Reshaping a nanobody against a bacterial PaaI family thioesterase

The target, a bacterial PaaI family thioesterase: MEELDSRYERIIRLRSDPSTFYALLGMRVEKLEEGRSCMALPVEKKHLNAGGVVHGGALASLADAAIAAALATLMDLQRESMITVEMKINYLAPVREGLVRAEGEVIQKGKSIAVGEACLYDAGGKMVAKATATFMIRQRA

The starting nanobody: QVQLVESGGGLVQAEGSLRLSCLVSGDVDFSVAIGWYRQAPGKQREFVARIDSRGRAKYADSVRGRFTISKDNSKKTLYLQMGSLQPEDTAVYYCRLFFGQFYWGQGTQVTVSS

In silico complex, binder last:
């Protein structure tokens, strides 16, 4: 409990480093609380596929990041790490511009395995994708 | 631009009560987690209480049972009802929220005299 400020600060700091994949895509943390997150992606031309809609890979990356951020709020990041084992995503509607928000939530967390989900919304609040993912939690050496 | 303004601090005798308020303004949905922190002279800032987007409250052990956190979403205002105050509760009290970045208020002084 008393490490919550430093945990959230660490989650945000690690995802704000300009040399990271988060910065490459322009993903940012918008909200955090225990077991939940919101990640935002302002849509830019670099995110679009040849048909002028946001690439499925960009949406999948945002979904994975949102679930991971939610899970990170429940971990001791100094002693534990996580890796994505599997993710399934369904693309429900196209996005061409504006902002995409991914709301991540941990569904269940054990000692070694966590399951989470993300719902992705466009700027108007329409659900554009839904993902579920399994993470492995490992102890650091 | 998000701004937090605390009020309600003051001087109170031991065993007394105070109610702190934190008015949140700017472009933010007040459905985020928001909380109170305090800093006594010469000490590090410490967690007091937090209320999440679902209305669930958590408290530091030192204030559990004496303080109550609440919020009014329509007024965008966070509250801290402080009861059974002791000299150890003397501190500057700050509210904080995270929305894209951390936002802190300027603080309100609470002084509990013997």
């Amino acid at each position: 409990m008393e490490e919550l400020d430093s945990r959230y600060e660490r989650i945000i700091r690690l995802r704000s480093d300009p040399s990271t994949f988060y910065a490459l895509l322009g993903m940012r943390v918008e909200k955090l609380e225990e077991g939940r997150s919101c990640m935002a992606l302002p849509v830019e031309k670099k995110h679009l596929n040849a048909g002028g809609v946001v690439h499925g890979g960009a949406l999948a990356s945002l979904a994975d990041a949102a679930i991971a951020a939610a899970l990170a709020t429940l971990m001791d990041l100094q002693r534990e790490s996580m890796i994505t084992v599997e993710m399934k995503i369904n693309y429900l509607a196209p996005v061409r511009e504006g902002l995409v928000r991914a709301e991540g939530e941990v569904i269940q967390k054990g000692k070694s395995i966590a399951v989470g989900e993300a719902c992705l919304y466009d700027a108007g609040g329409k659900m554009v994708a839904k993902a579920t993912a399994t993470f492995m939690i490992r102890q650091r050496a | 631009q998000v701004q937090l303004v605390e009020s309600g601090g003051g001087l109170v005798q031991a065993e007394g009560s105070l109610r702190l308020s934190c008015l949140v303004s700017g472009d933010v949905d007040f459905s985020v987690a928001i909380g109170w922190y305090r800093q006594a002279p010469g000490k590090q800032r410490e967690f007091v209480a937090r209320i999440d987007s679902r209305g669930r409250a958590k408290y530091a052990d030192s204030v559990r049972g004496r303080f109550t956190i609440s919020k009014d979403n329509s007024k965008k205002t966070l509250y801290l009802q402080m009861g059974s105050l002791q000299p150890e509760d003397t501190a500057v009290y700050y509210c904080r929220l995270f929305f894209g970045q951390f936002y802190w208020g300027q603080g309100t002084q609470v002084t509990v005299s013997s």

The site combines a helical stretch of the target, including Asp5, Tyr8 and Ile12, with a strand region that includes Arg28 through Glu33, Arg36, Arg101 and Glu105. The nanobody starts with CDR3 against the helix and target Val29 to Lys31, and CDR2 beside target Glu33 and Arg36. Numbering is sequential along each chain, with no antibody scheme.

All structures and outcomes here are model predictions, and none is measured. Each candidate is built from and compared with the current lead, initially the starting nanobody.

D29Y in CDR1 with S53N in CDR2 is predicted to be very harmful. Binder Asp29 only grazes target Lys31, while binder Ser53 hydrogen bonds to target Glu33. The variant cannot be placed reliably, so the cost could come from either larger side chain.

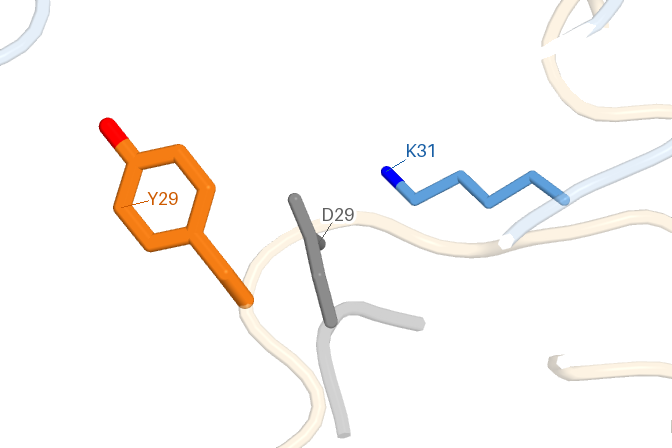
D29Y is laid onto the earlier pose beside target Lys31, with the old side chain gray, the new one orange and the target blue. Each close-up shows one of several predicted models, with close polar atoms joined by dashes; the discussion ignores those that don't recur across predictions.

S31P in CDR1 with R96K in CDR3 is superior by the score. Binder Ser31 has no steady contact, whereas proline makes a backbone hydrogen bond to target Lys31, and binder Asp29 gains one too. Binder Val32 loses its packing there, and Arg96's salt bridge to target Asp5 fades to a light touch with lysine. Proline may hold the loop in a useful shape, though the substitutions are not tested apart. Both enter the current lead.

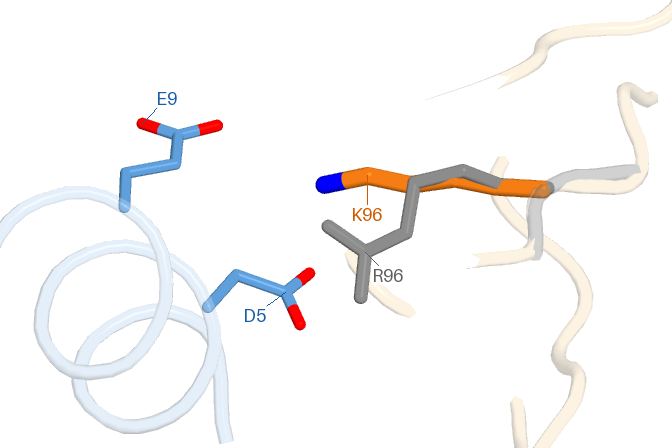
R96K is shown with target Asp5 and Glu9.

S53A is predicted to destabilize the complex. Alanine keeps the backbone hydrogen bond to target Glu33 but loses serine's other bonds to target Glu33 and Arg36. A hydroxyl can both donate and accept hydrogen bonds, which probably suits this spot between opposite charges.

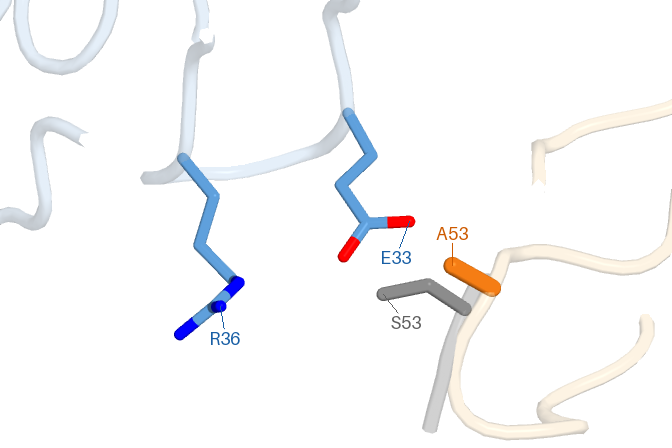
S53A is shown with target Glu33 and Arg36.

F98L in CDR3 is predicted to stabilize the complex. Phenylalanine lies against target Ile12, Val29, Glu30 and Lys31, while leucine settles on Tyr8, Ile12 and Leu32, a more uniformly nonpolar patch that may suit its branched shape. Binder Asp29 gains a salt bridge to target Lys31 and contact with Arg101, and binder Ala33 meets target Glu33. Despite some lost helix packing by binder Tyr37 and Phe102, this becomes the current lead.

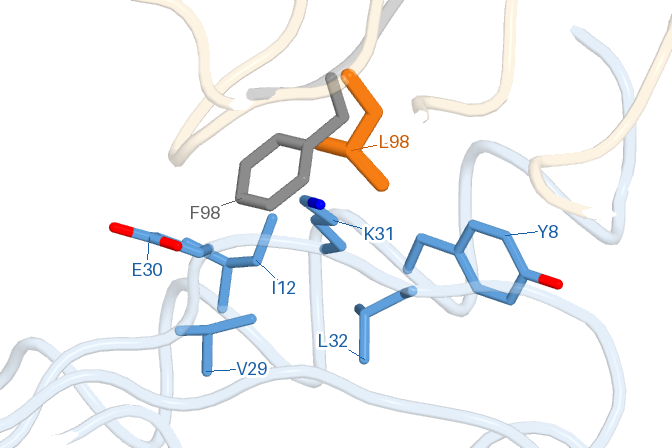
F98L is shown with target Tyr8, Ile12 and Val29 through Leu32.

Pairing P31Q with D52S proves far inferior by the score, and no dependable structure emerges. Replacing binder Asp52 removes a negative charge near target Glu33, which looks attractive on paper. Losing proline's rigidity beside target Lys31 may outweigh that, but either substitution could be responsible.

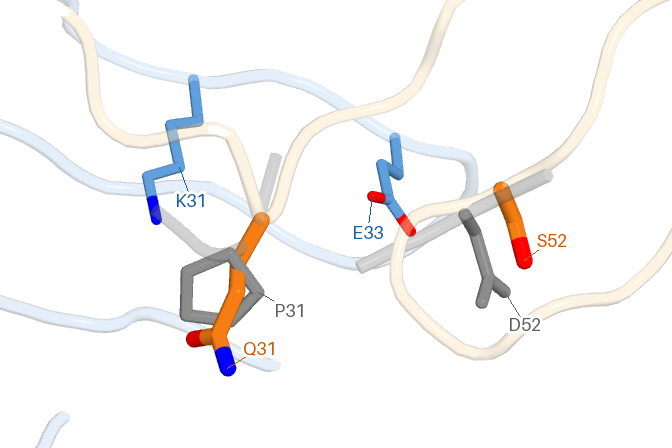
P31Q and D52S are shown with target Lys31 and Glu33.

V32D with L98S is predicted to destabilize the complex severely. Binder Val32 hardly reaches target Glu33, but aspartate would put a like charge near it, and serine is too small and polar to replace leucine on the nonpolar patch. With the binding geometry unresolved, both explanations remain guesses.

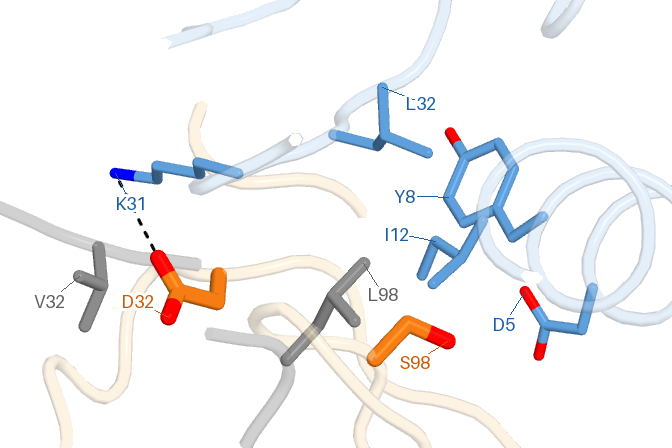
L98S and V32D are shown with target Tyr8, Ile12, Lys31 and Leu32.

The candidate combining A33E, L98F and G100T is predicted to be strongly harmful and has no trustworthy placement. It puts an acid where binder Ala33 touches target Glu33, reverses the leucine gain, and adds a branched side chain where binder Gly100 pairs backbones with target Glu30. Their individual costs are unknown.

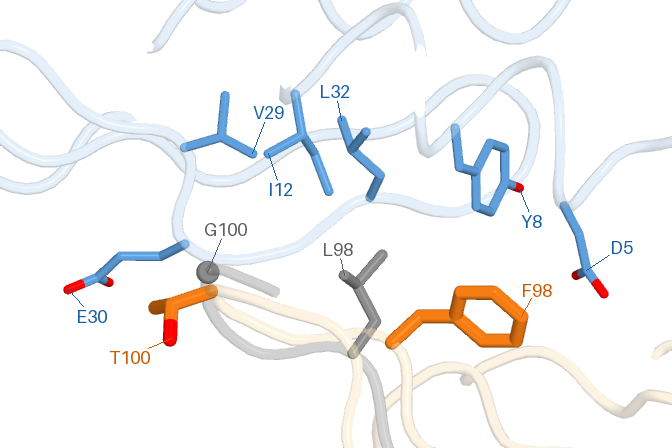
L98F and G100T are shown with target Tyr8, Ile12, Glu30 and Leu32.

K96H alone is much inferior by the score. In the current lead, binder Lys96 does form a salt bridge with target Asp5. Histidine is shorter and mostly neutral, so it probably cannot sustain that pairing, although the variant's pose is too uncertain to check.

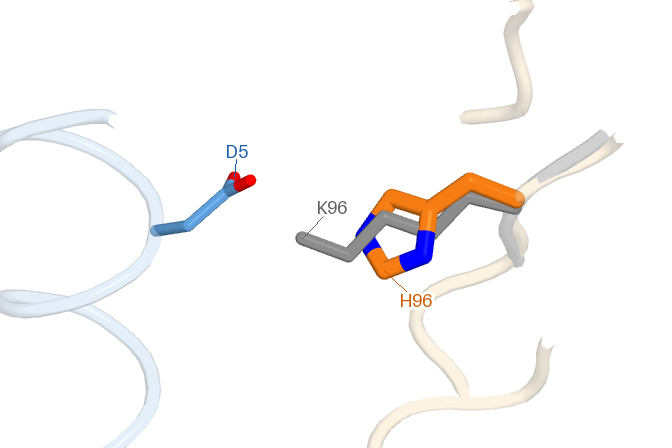
K96H is overlaid on the earlier pose near target Asp5.

Together, F30Y, R50K and L98E are predicted to do considerable harm, leaving the interface undefined. Binder Phe30 merely brushes target Lys31, and binder Arg50 has a salt bridge to target Glu2. Placing glutamate against target Tyr8, Ile12 and Leu32 is the likeliest problem, since burying a charge is costly, but it is not isolated.

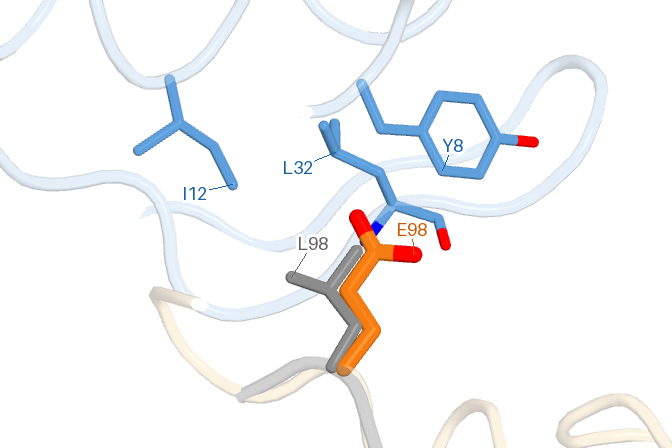
L98E is overlaid on the earlier pose among target Tyr8, Ile12 and Leu32.

With L98M and F99W, the complex is predicted to be greatly destabilized, and no clear arrangement is found. Both CDR3 positions stay hydrophobic, so shape may be the issue. Methionine lacks leucine's branching, and tryptophan is bulkier than the phenylalanine resting on target Glu30 and Lys31.

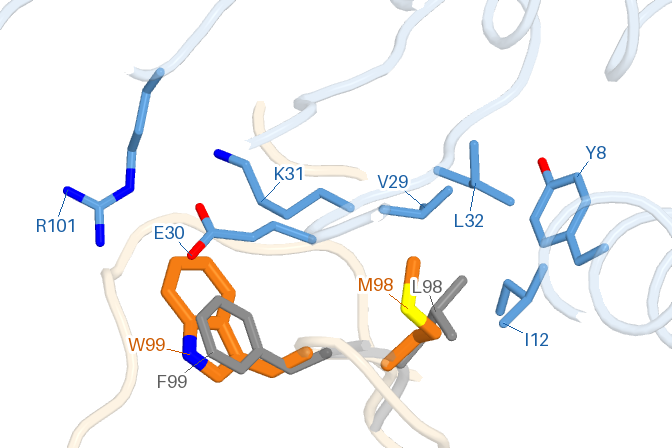
L98M and F99W are shown with target Tyr8, Ile12, Glu30, Lys31 and Leu32.

D29W comes out inferior by the score. Tryptophan keeps the backbone hydrogen bond to target Lys31 and packs on Arg101, but gives up aspartate's salt bridges to both. Binder Phe102 also loses contact with target Tyr8. The paired charges seem worth more than an aromatic surface, even with acidic target Glu30 nearby.

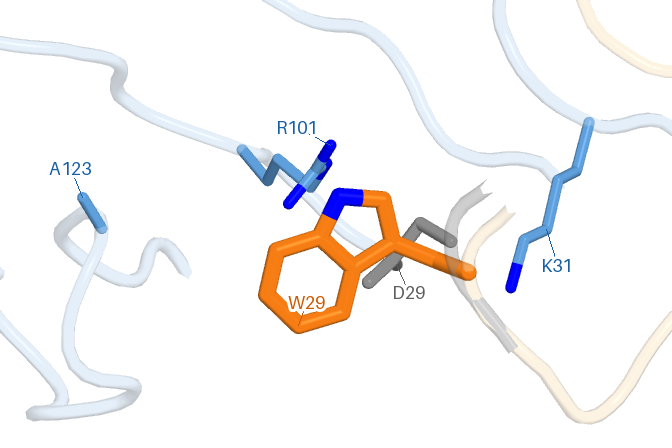
D29W is shown with target Lys31, Arg101 and Ala123.

The set V32W, R50H and F102E is predicted to be highly harmful. It adds bulk near target Glu33, removes the arginine paired with target Glu2, and puts an acid where binder Phe102 lies on target Asp5, Tyr8 and Glu9. Repulsion from the helix is plausible, but there is no credible structure to confirm it.

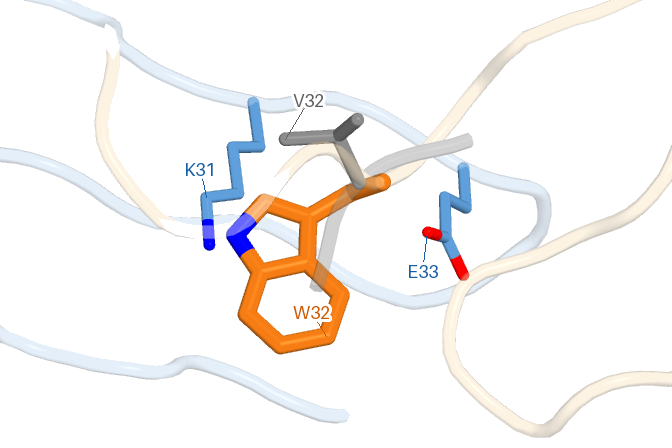
V32W is overlaid on the earlier pose beside target Lys31 and Glu33.

A33L, F99Y and G100F together are predicted to be helpful. Binder position 33 shifts from target Glu33 to Tyr8, which binder Leu98 releases. Tyrosine at 99 retains the packing on target Glu30 and Lys31. Phenylalanine at 100 keeps glycine's backbone bond to target Glu30 and also spreads over Arg28, Val29, Glu30 and Ala40. The added coverage may explain the gain, though credit belongs to the group, and all three join the current lead.

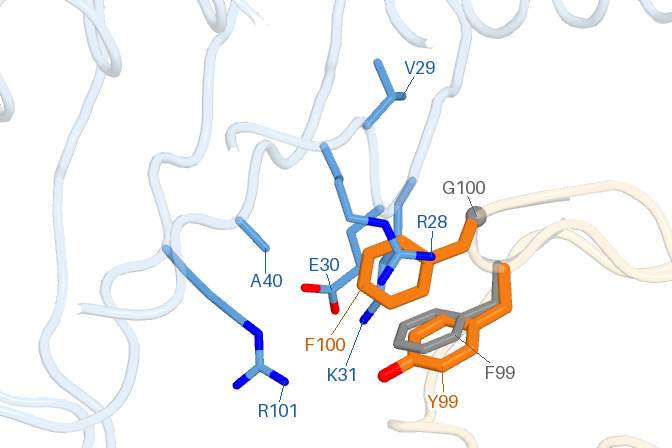
G100F and F99Y are shown with target Arg28 through Lys31 and Ala40.

R54L with Y99V ranks far inferior by the score and yields no convincing pose. Binder Arg54 sits near the like charge of target Arg36, but also packs on it and forms a salt bridge with target Glu105. Leucine cannot make that bridge, and valine offers target Glu30 and Lys31 less surface than tyrosine does. Either loss could matter.

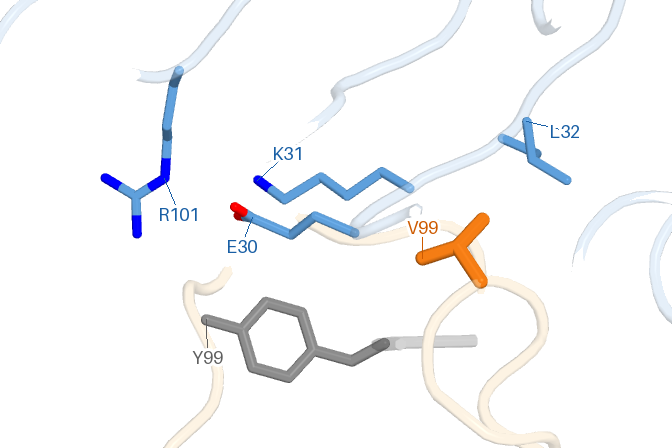
Y99V is overlaid on the earlier pose near target Glu30 and Lys31.

For P31L, the predicted effect is harmful. Leucine keeps the backbone hydrogen bond to target Lys31, but binder Asp29 trades its own for packing, while binder Leu98 regains target Tyr8. This fits the idea that proline helps by shaping CDR1.

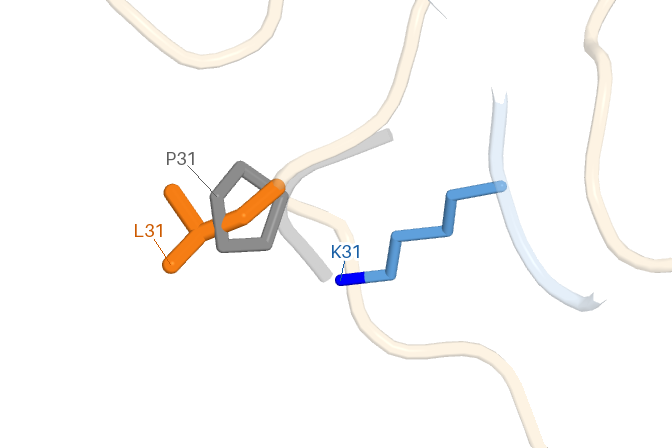
P31L is shown with target Lys31.

L33P is predicted to destabilize the complex sharply, and its placement is unreliable. Binder Leu33 packs on target Tyr8, but alanine served here earlier, so lost bulk is an incomplete explanation. Proline may instead distort the backbone where CDR1 meets the framework.

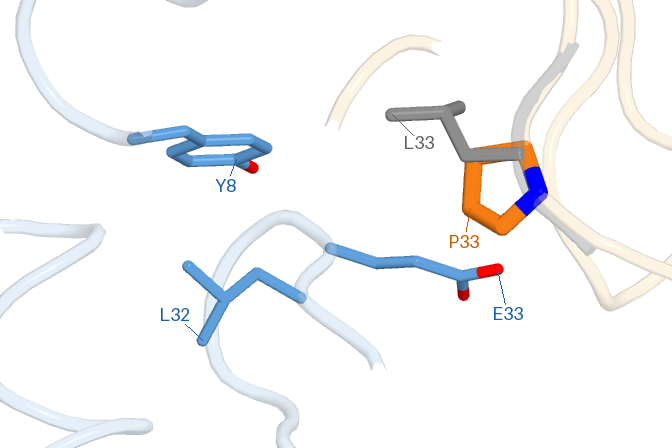
L33P is overlaid on the earlier pose with target Tyr8, Leu32 and Glu33.

L33H is predicted to be harmless, with no clear gain. Histidine still packs on target Tyr8 and adds a hydrogen bond to Asp5. Binder Arg50 and Arg54 gain salt bridges to target Glu3 and Glu33, binder Leu98 regains target Tyr8, and binder Ser53 loses its bond to target Arg36. The contacts do not explain why these additions bring no benefit, and leucine stays.

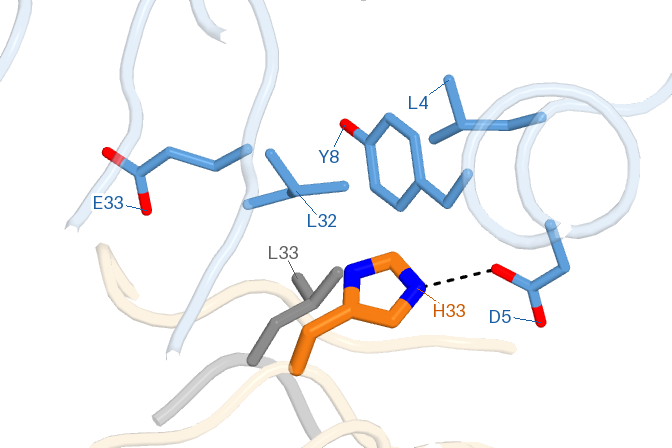
L33H is shown with target Asp5, Tyr8 and Glu33.

F100L is inferior by the score, and by a wide margin, with no well-defined complex. Leucine may fit poorly where the flat ring covers target Arg28, Val29, Glu30 and Ala40. Since glycine worked in earlier leads, the cause is probably shape or the neighboring substitutions as well as lost area.

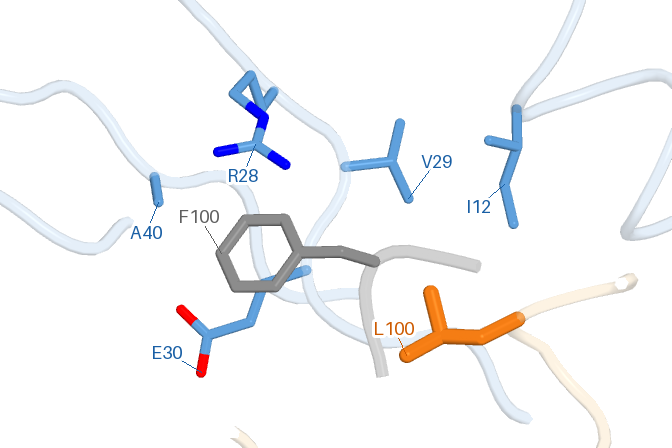
F100L is overlaid on the earlier pose with target Arg28, Val29, Glu30 and Ala40.

The best design carries S31P, A33L, R96K, F98L, F99Y and G100F. It is far superior to the start by the score, and its interface is predicted with confidence.

Its sequence: QVQLVESGGGLVQAEGSLRLSCLVSGDVDFPVLIGWYRQAPGKQREFVARIDSRGRAKYADSVRGRFTISKDNSKKTLYLQMGSLQPEDTAVYYCKLLYFQFYWGQGTQVTVSS

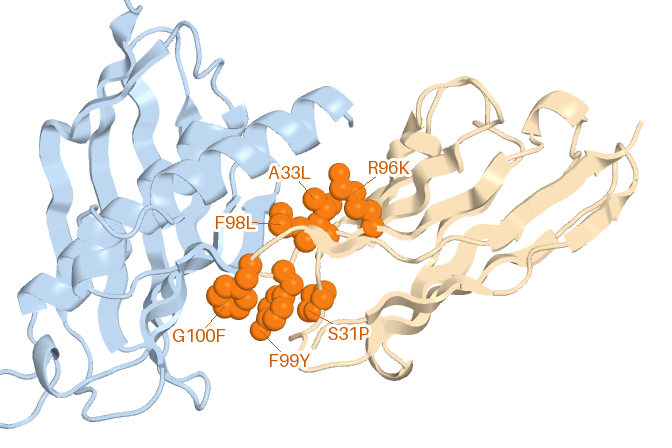
The final complex shows the target in pale blue, the binder in pale orange and the changed side chains as orange spheres.

The predictions favor a binder whose CDR3 bridges the helix and strand. That means lysine at 96 for target Asp5, leucine at 98 against target Leu32, and phenylalanine at 100 over target Arg28 to Glu30, with its backbone bonded to Glu30. Aromatics at binder 99 and 102 cover target Lys31 and the helix respectively, though neither is tested alone. In CDR1, they favor aspartate at 29 for target Lys31 and Arg101, proline at 31, and leucine or histidine at 33 against target Tyr8. In CDR2, they favor the hydroxyl of Ser53 between target Glu33 and Arg36, with binder Arg54 reaching target Glu105.

They argue against removing those charges or that hydroxyl, proline at binder 33 and leucine at 31 or 100. Polar residues at binder 98 and new acids facing the target's acids also look unfavorable, though that evidence comes only from combined substitutions.